# A nanobody at the edge of a Sevenless β-sheet

The target was a fibronectin type-III domain of the Drosophila melanogaster protein Sevenless: AGGKPHSLKALLGAQAAKISWKEPERNPYQSADAARSWSYELEVLDVASQSAFSIRNIRGPIFGLQRLQPDNLYQLRVRAINVDGEPGEWTEPLAARTWPL

The starting binder was this nanobody: QVQLVESGGGLVQAGGSLRLSCAASGFTFSLRDMGWYRQAPGKQRELVAAINSSRVEIYADFVEGRFTISRGNAKNTVYLQMNSLSVEDTAVYYCATSSDTRILAIPEYWGQGTQVTVSS

Predicted starting complex, target first:
Amino acid sequence: AGGKPHSLKALLGAQAAKISWKEPERNPYQSADAARSWSYELEVLDVASQSAFSIRNIRGPIFGLQRLQPDNLYQLRVRAINVDGEPGEWTEPLAARTWPL
Amino acid sequence: QVQLVESGGGLVQAGGSLRLSCAASGFTFSLRDMGWYRQAPGKQRELVAAINSSRVEIYADFVEGRFTISRGNAKNTVYLQMNSLSVEDTAVYYCATSSDTRILAIPEYWGQGTQVTVSS
């Protein structure tokens, strides 16, 4: 299974966000090819509505969100998915509020 | 002129599976975000899944891992594989796209829809 990503960050605008993180720490017994084949899942929860989206098959440790509600609170978390499709642990949720228009 | 034609809907028993297809024409398919939406009677149309040109996939939370979106760029077709269907999945399913390439864009173009009916 993939390890846990870390250093989850969000750079917020009013209706957009740039989400970034760092790859999980590599297990010394894990092959480099397996580590390079990770994809990521990002979960976006709109706290007010309690609606969530799952964004899968993200290949890099960065993702741009668009069409967010302005002045709105979101919780974000990320996990790695290994080559066998097995998910690792979620990051701690990151609370992030978009700016007002 | 943008055209989207859905197929693959029908009647299925709960627990069953269906595969929807959406044939697209009139735009550069490989560069466009594609989505599946559904509308049950008396409810608003809601996102089911979307896929961008880099094959990043978005799913609404009610999907709960049961559906998979995919795209065949050589065939200008987007697919929705639906497994473990329940009566709550009964709806008209629409293929949609926008001239905007943003993955969460509100769609401008819609197909005619295909009915999915799940019986208990």

The site comprised the target's strand residues Q50 to N57 and F63 to Q66, plus loop residue R67. Numbering here runs sequentially along each chain, with no antibody scheme. Every structure and every change in binding was computed, and none was measured.

In and just after CDR2, the binder's E57, Y59 and D61 paired backbone to backbone with the target's R56, S54 and A52, while binder I58 rested against target F53 and I55. CDR3 lay beside target Q66 and R67. Each mutant was built on and compared with the best design so far, which we'll call the parent.

## CDR3 beside the target's Q66 and R67

Let's begin with L104E and I106P, whose predicted effect on binding was strongly negative. In the parent, binder L104 leaned on target R67, and binder I106 had no steady partner. The mutant could not be placed reliably on the target. Glutamate might seem a natural neighbour for arginine, and proline may have distorted the loop, but the two changes could not be separated. The parent stayed.

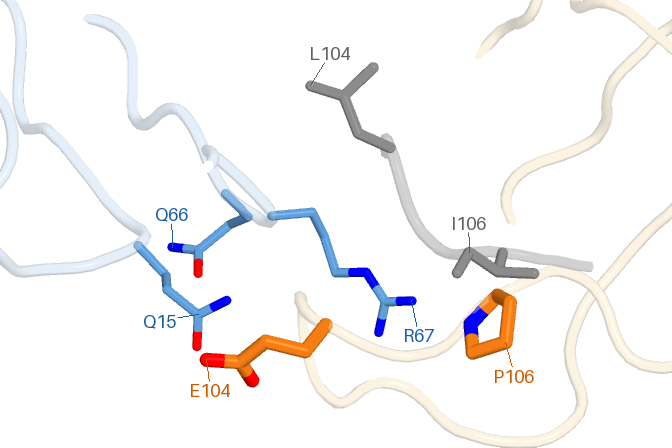
L104E and I106P are overlaid on the parent's pose, with old side chains in gray, new ones in orange, and target Q15, Q66 and R67 in blue. Here and below, any dashes link polar atoms that lie close in one sampled model; the text goes by what most predictions agree on, which may be fewer bonds.

Relative to the parent, R102H with L104Q made the modelled interaction stronger. Binder R102 had held its positive charge close to target R67, whereas the largely neutral histidine touched only Q66. The binder's new Q104 hydrogen-bonded to the backbone of target Q66, and its own backbone bonded to R67. Less repulsion and better hydrogen bonding could both have contributed. This mutant became the parent.

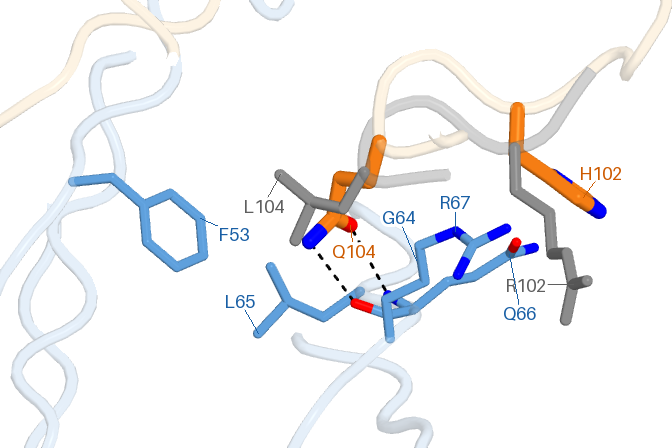
L104Q and R102H are shown with target F53, G64, L65, Q66 and R67.

## CDR1 and the margin of the site

Next came D33T, and predicted binding went up sharply. Neither aspartate nor threonine at this CDR1 position touched the target steadily, so its contacts did not explain the gain. Removing a charge may have changed how the binder's own loops settled. T33 was carried forward.

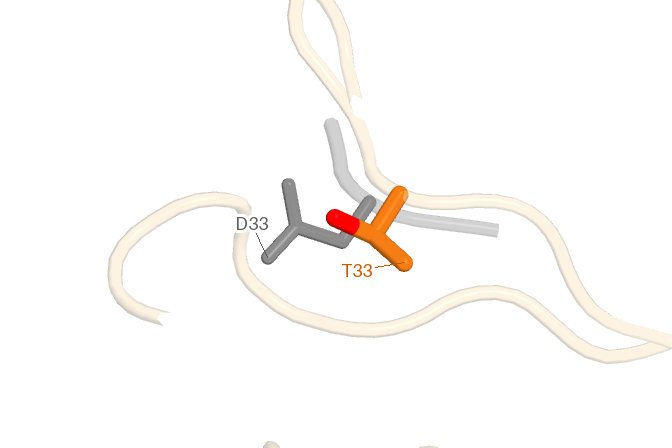
D33T is shown with no target residue close enough to be drawn.

## The CDR2 strand and the neighbouring CDR3 loop

Against that new parent, the mutant carrying V56T and E57T lost heavily on predicted affinity. Binder V56 had only grazed target I55, R56, N57 and F63, while binder E57 had paired with the backbone of R56. With two threonines, no trustworthy arrangement of the complex emerged. One mutation added polarity and the other removed a charge, and either could have mattered. Both were dropped.

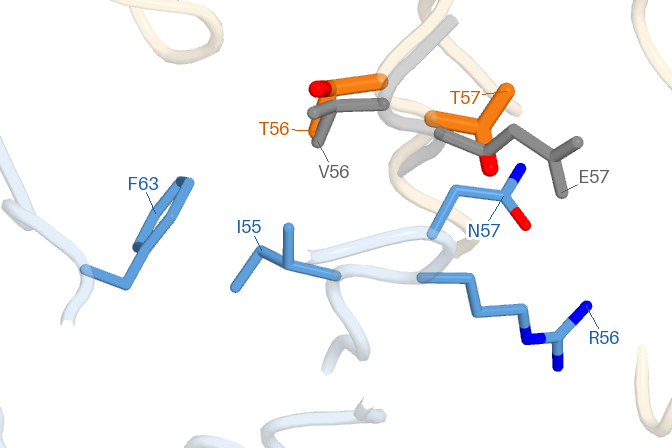
V56T and E57T are shown with target I55, R56, N57 and F63.

For H102E, computed binding strength seemed lower than the parent's. By now, binder H102 hydrogen-bonded to the backbone of target G64 and lay against L65 and Q66. Glutamate kept Q66 and formed a salt bridge with target R67, but gave up G64 and L65. Apparently the charge pair did not repay what was lost, perhaps because charged groups are costly to draw out of water. Histidine stayed.

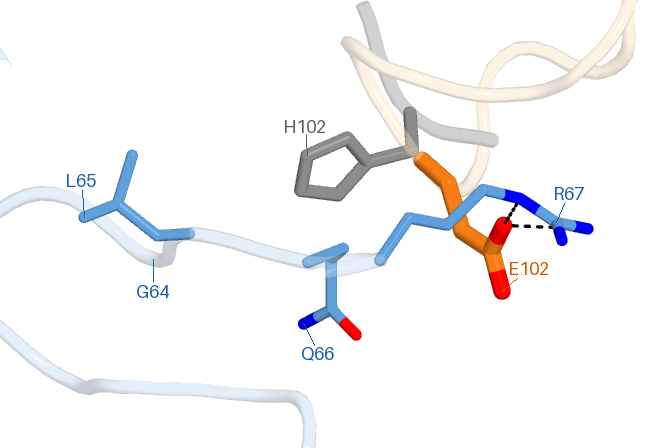
H102E is shown with target G64, L65, Q66 and R67.

The predicted effect of E57T alone was strongly negative. The backbone bond to target R56 survived, although farther along, binder D61 lost a hydrogen bond to the backbone of target A52. Glutamate's charge may have suited the nearby arginine, or threonine may have shifted the strand. Either way, E57T was enough for a large loss without V56T, and it was set aside.

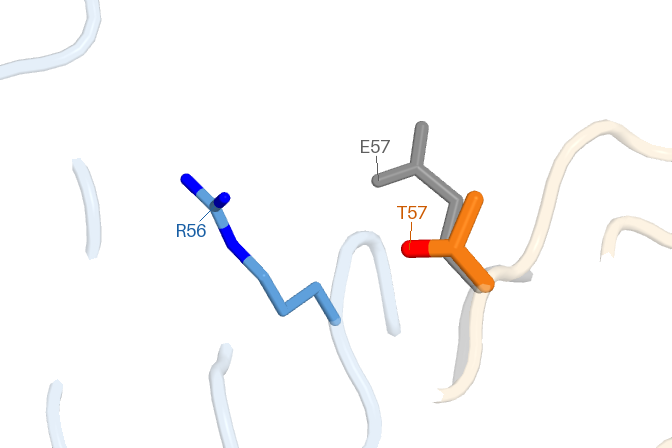
E57T is shown with target R56.

Relative to the parent, E57Y with Y59V made the modelled interaction neither stronger nor weaker. Both positions kept their backbone bonds, and the binder's V59 still touched target R56. The new Y57 lay along target R56 and N57, and binder H102 gained a contact with target F63. Glutamate was therefore replaceable in this combination, possibly because gains offset losses. The parent was retained.

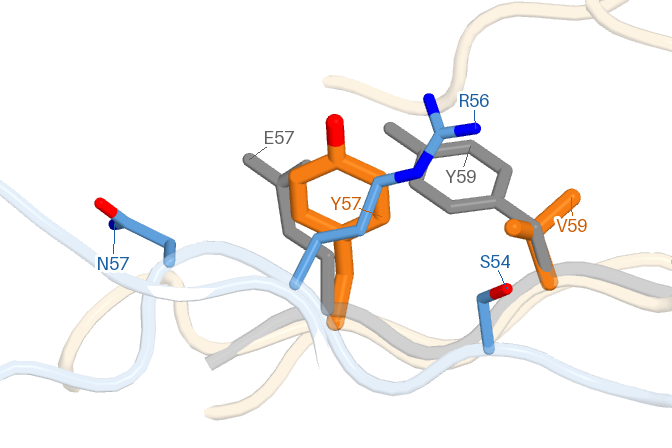
E57Y and Y59V are shown with target S54, R56 and N57.

With S54T and R55K in the binder, predicted binding stayed put. Position 54 only brushed target N57 before and after, and position 55 bonded to N57 through its backbone, which lysine supplied just as arginine had. Binder H102 again picked up target F63, with no evident net benefit. These conservative mutations were not carried forward.

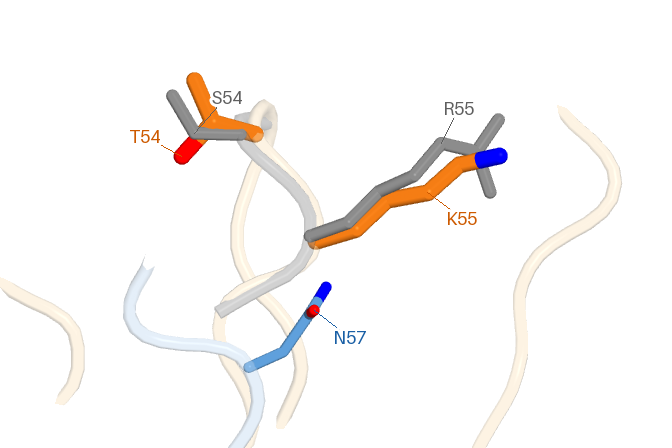
R55K and S54T are shown with target N57.

Against the parent, the I58F and Q104W mutant lost on predicted affinity. Binder F58 met the same target residues as isoleucine, F53 and I55. Binder W104 preserved the hydrogen bond to the backbone of target Q66 and spread across F53, L65, Q66 and R67. Notice that broader contact brought no improvement. One or both rings may have fitted awkwardly, and neither was kept.

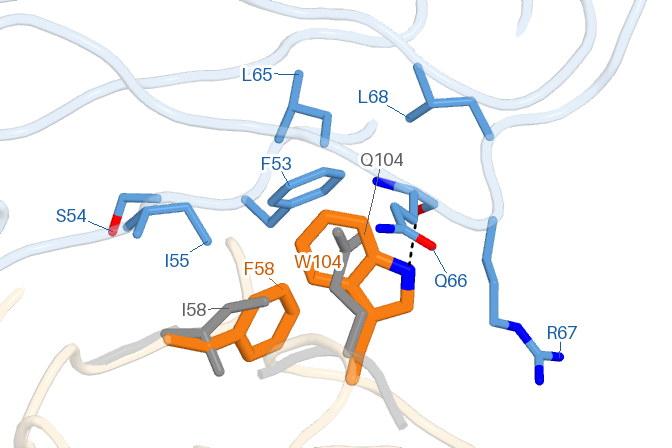
Q104W and I58F are shown with target F53, S54, I55, L65, Q66, R67 and L68.

For Y59F with H102S, computed binding strength seemed higher than the parent's. Binder F59 did what tyrosine had done, pairing with the backbone of target S54 and resting on R56. Binder S102 gave up histidine's contacts with target G64 and L65 and scarcely reached Q66. The contacts offered no clear explanation, though shedding the tyrosine hydroxyl might have outweighed a cost in CDR3. Both mutations entered the parent.

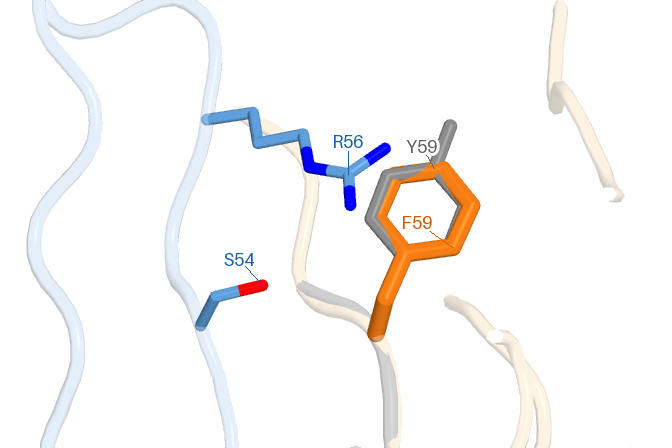
Y59F is shown with target S54 and R56.

The effect of E57I with F59Y on predicted binding was strongly negative. The backbone bonds to target R56 and S54 persisted, as did the ring's contact with R56, so the contacts left the loss unexplained. The mutant both restored the hydroxyl and replaced glutamate with a β-branched side chain, as E57T had, and either might have hurt. The parent stood.

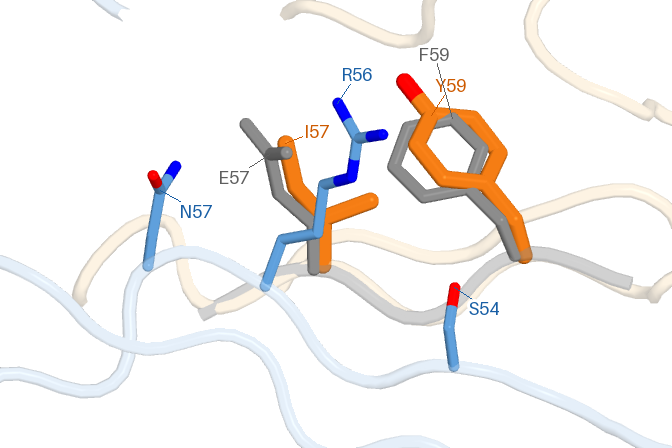
F59Y and E57I are shown with target S54, R56 and N57.

## The target's sheet around I55 and F63

Relative to the parent, S102H with I103V made the modelled interaction stronger. Where serine had skimmed target Q66, histidine lay against F63 and Q66 and recovered the hydrogen bond to the G64 backbone. Binder I103 had only grazed target I55 and F63, while the smaller valine settled onto I55. The loop seemed to sit more snugly, though neither mutation could take the credit alone. This became the parent.

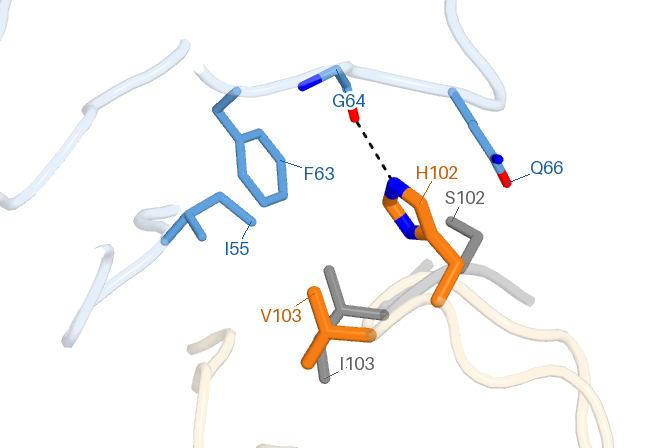
S102H and I103V are shown with target I55, F63, G64 and Q66.

Then came E57Y by itself, and predicted binding went down steeply. Tyrosine again kept the backbone bond and lay along target R56 and N57, but binder F59 lost its contact with R56. Recall that valine at 59 had kept that contact beside the same tyrosine. Two aromatic rings may have competed for one arginine, although the parents also differed at 103. E57 stayed.

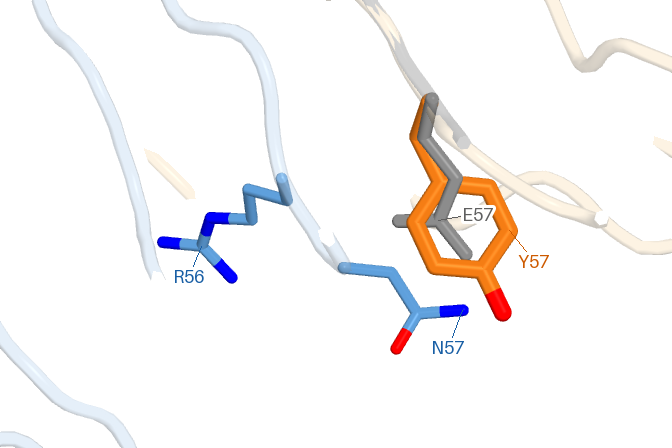
E57Y is shown with target R56 and N57.

Against the parent, the R55G and H102N mutant lost on computed affinity. Binder G55 still made the backbone bond to target N57. Binder N102 kept target Q66 but lacked histidine's contact with F63 and its bond to G64. Those losses, or the extra flexibility of glycine in CDR2, could account for the decline. Neither mutation was kept.

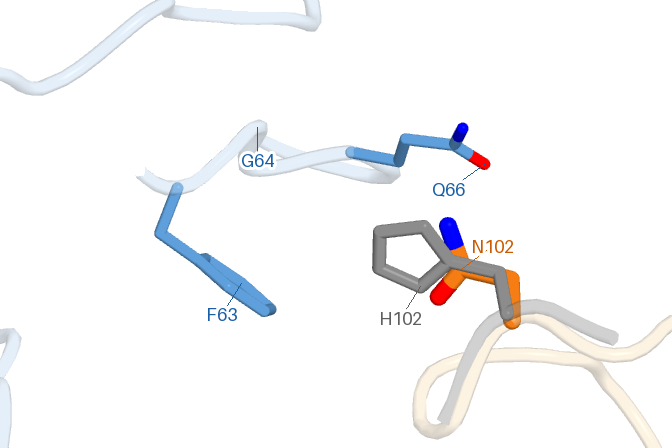
H102N is shown with target F63, G64 and Q66.

For I58K with H102R, predicted binding strength seemed far lower than the parent's. No dependable complex was obtained, so we can reason only from the old contacts. Lysine would have brought a charge to the hydrophobic target residues F53 and I55, where binder I58 had sat. Arginine would have replaced the histidine at target F63, G64 and Q66 and returned a positive charge near R67. The parent was unchanged.

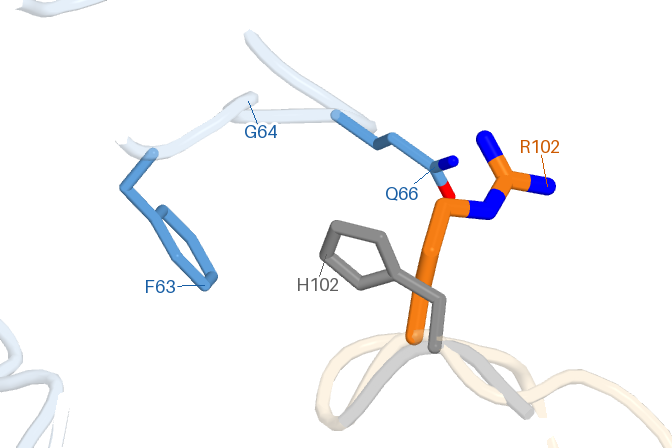
H102R is overlaid on the parent's pose, with target F63, G64 and Q66.

The predicted effect of I58L with Q104Y was strongly negative. Binder L58 still touched target F53 and I55. Binder Y104 lay on target F53, F63 and L65, abandoning glutamine's bond to the Q66 backbone. Meanwhile, binder H102 lost both F63 and its bond to G64, and binder V56 gained contact with F63. The bulky ring may have displaced the histidine, though a cost from leucine could not be excluded. Both mutations were discarded.

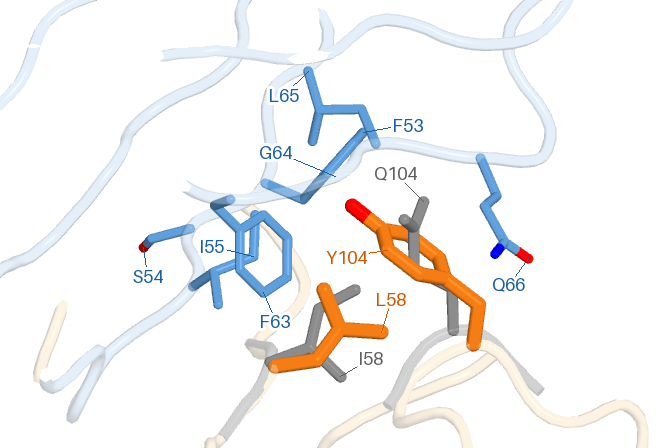
Q104Y and I58L are shown with target F53, S54, I55, F63, G64, L65 and Q66.

Relative to the parent, E57P with H102Q made the modelled interaction much weaker, and the binder's position became uncertain. Proline lacks the backbone amide hydrogen used in strand pairing, so it plausibly disrupted the link between binder position 57 and target R56. Glutamine also removed the ring that had met target F63, G64 and Q66. The parent remained.

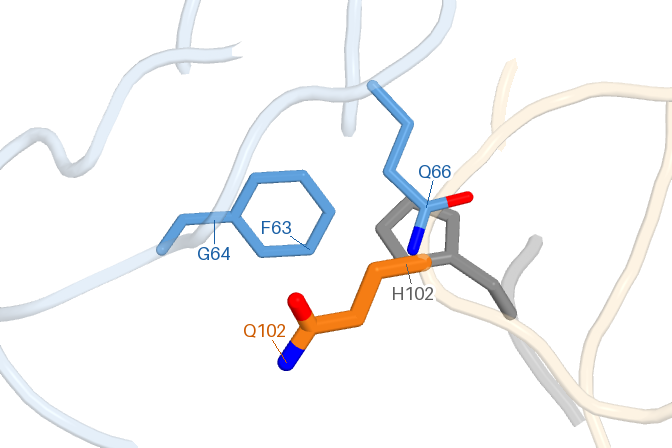
H102Q is overlaid on the parent's pose, with target F63, G64 and Q66.

## The whole interface

The best design overall was the parent formed by S102H and I103V. It differed from the start by D33T, Y59F, R102H, I103V and L104Q, and was predicted to bind far better, with a confidently modelled interface.

Its sequence was: QVQLVESGGGLVQAGGSLRLSCAASGFTFSLRTMGWYRQAPGKQRELVAAINSSRVEIFADFVEGRFTISRGNAKNTVYLQMNSLSVEDTAVYYCATSSDTHVQAIPEYWGQGTQVTVSS

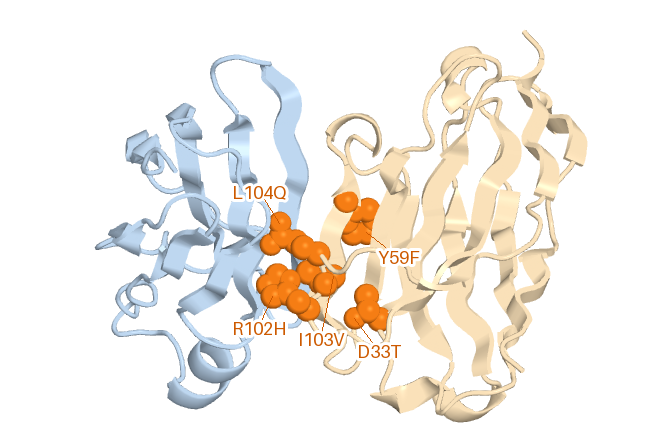
The final complex is shown with the target in pale blue, the binder in pale orange, and side chains that differ from the start as orange spheres.

So what does this target want from a binder? The predictions favored backbone pairing from binder positions 57, 59 and 61 to target R56, S54 and A52, with the backbone of 55 bonding to N57. Along that strand they preferred glutamate at 57, hydrophobic isoleucine at 58 against target F53 and I55, and phenylalanine at 59 against R56.

In CDR3, they favored histidine at 102 beside target F63, G64 and Q66, a compact valine at 103 on I55, and glutamine at 104 bonding to the Q66 backbone, with binder I106 resting on R67. Several of these preferences came only from paired mutations. In CDR1, threonine at 33 was strongly preferred to aspartate despite having no steady contact.

The predictions argued against threonine, isoleucine or proline at 57, tyrosine there beside F59, a charge at 58 or 102, and large aromatics at 104, again often on the evidence of pairs. An added salt bridge or a wider contact patch was not enough to secure better predicted binding.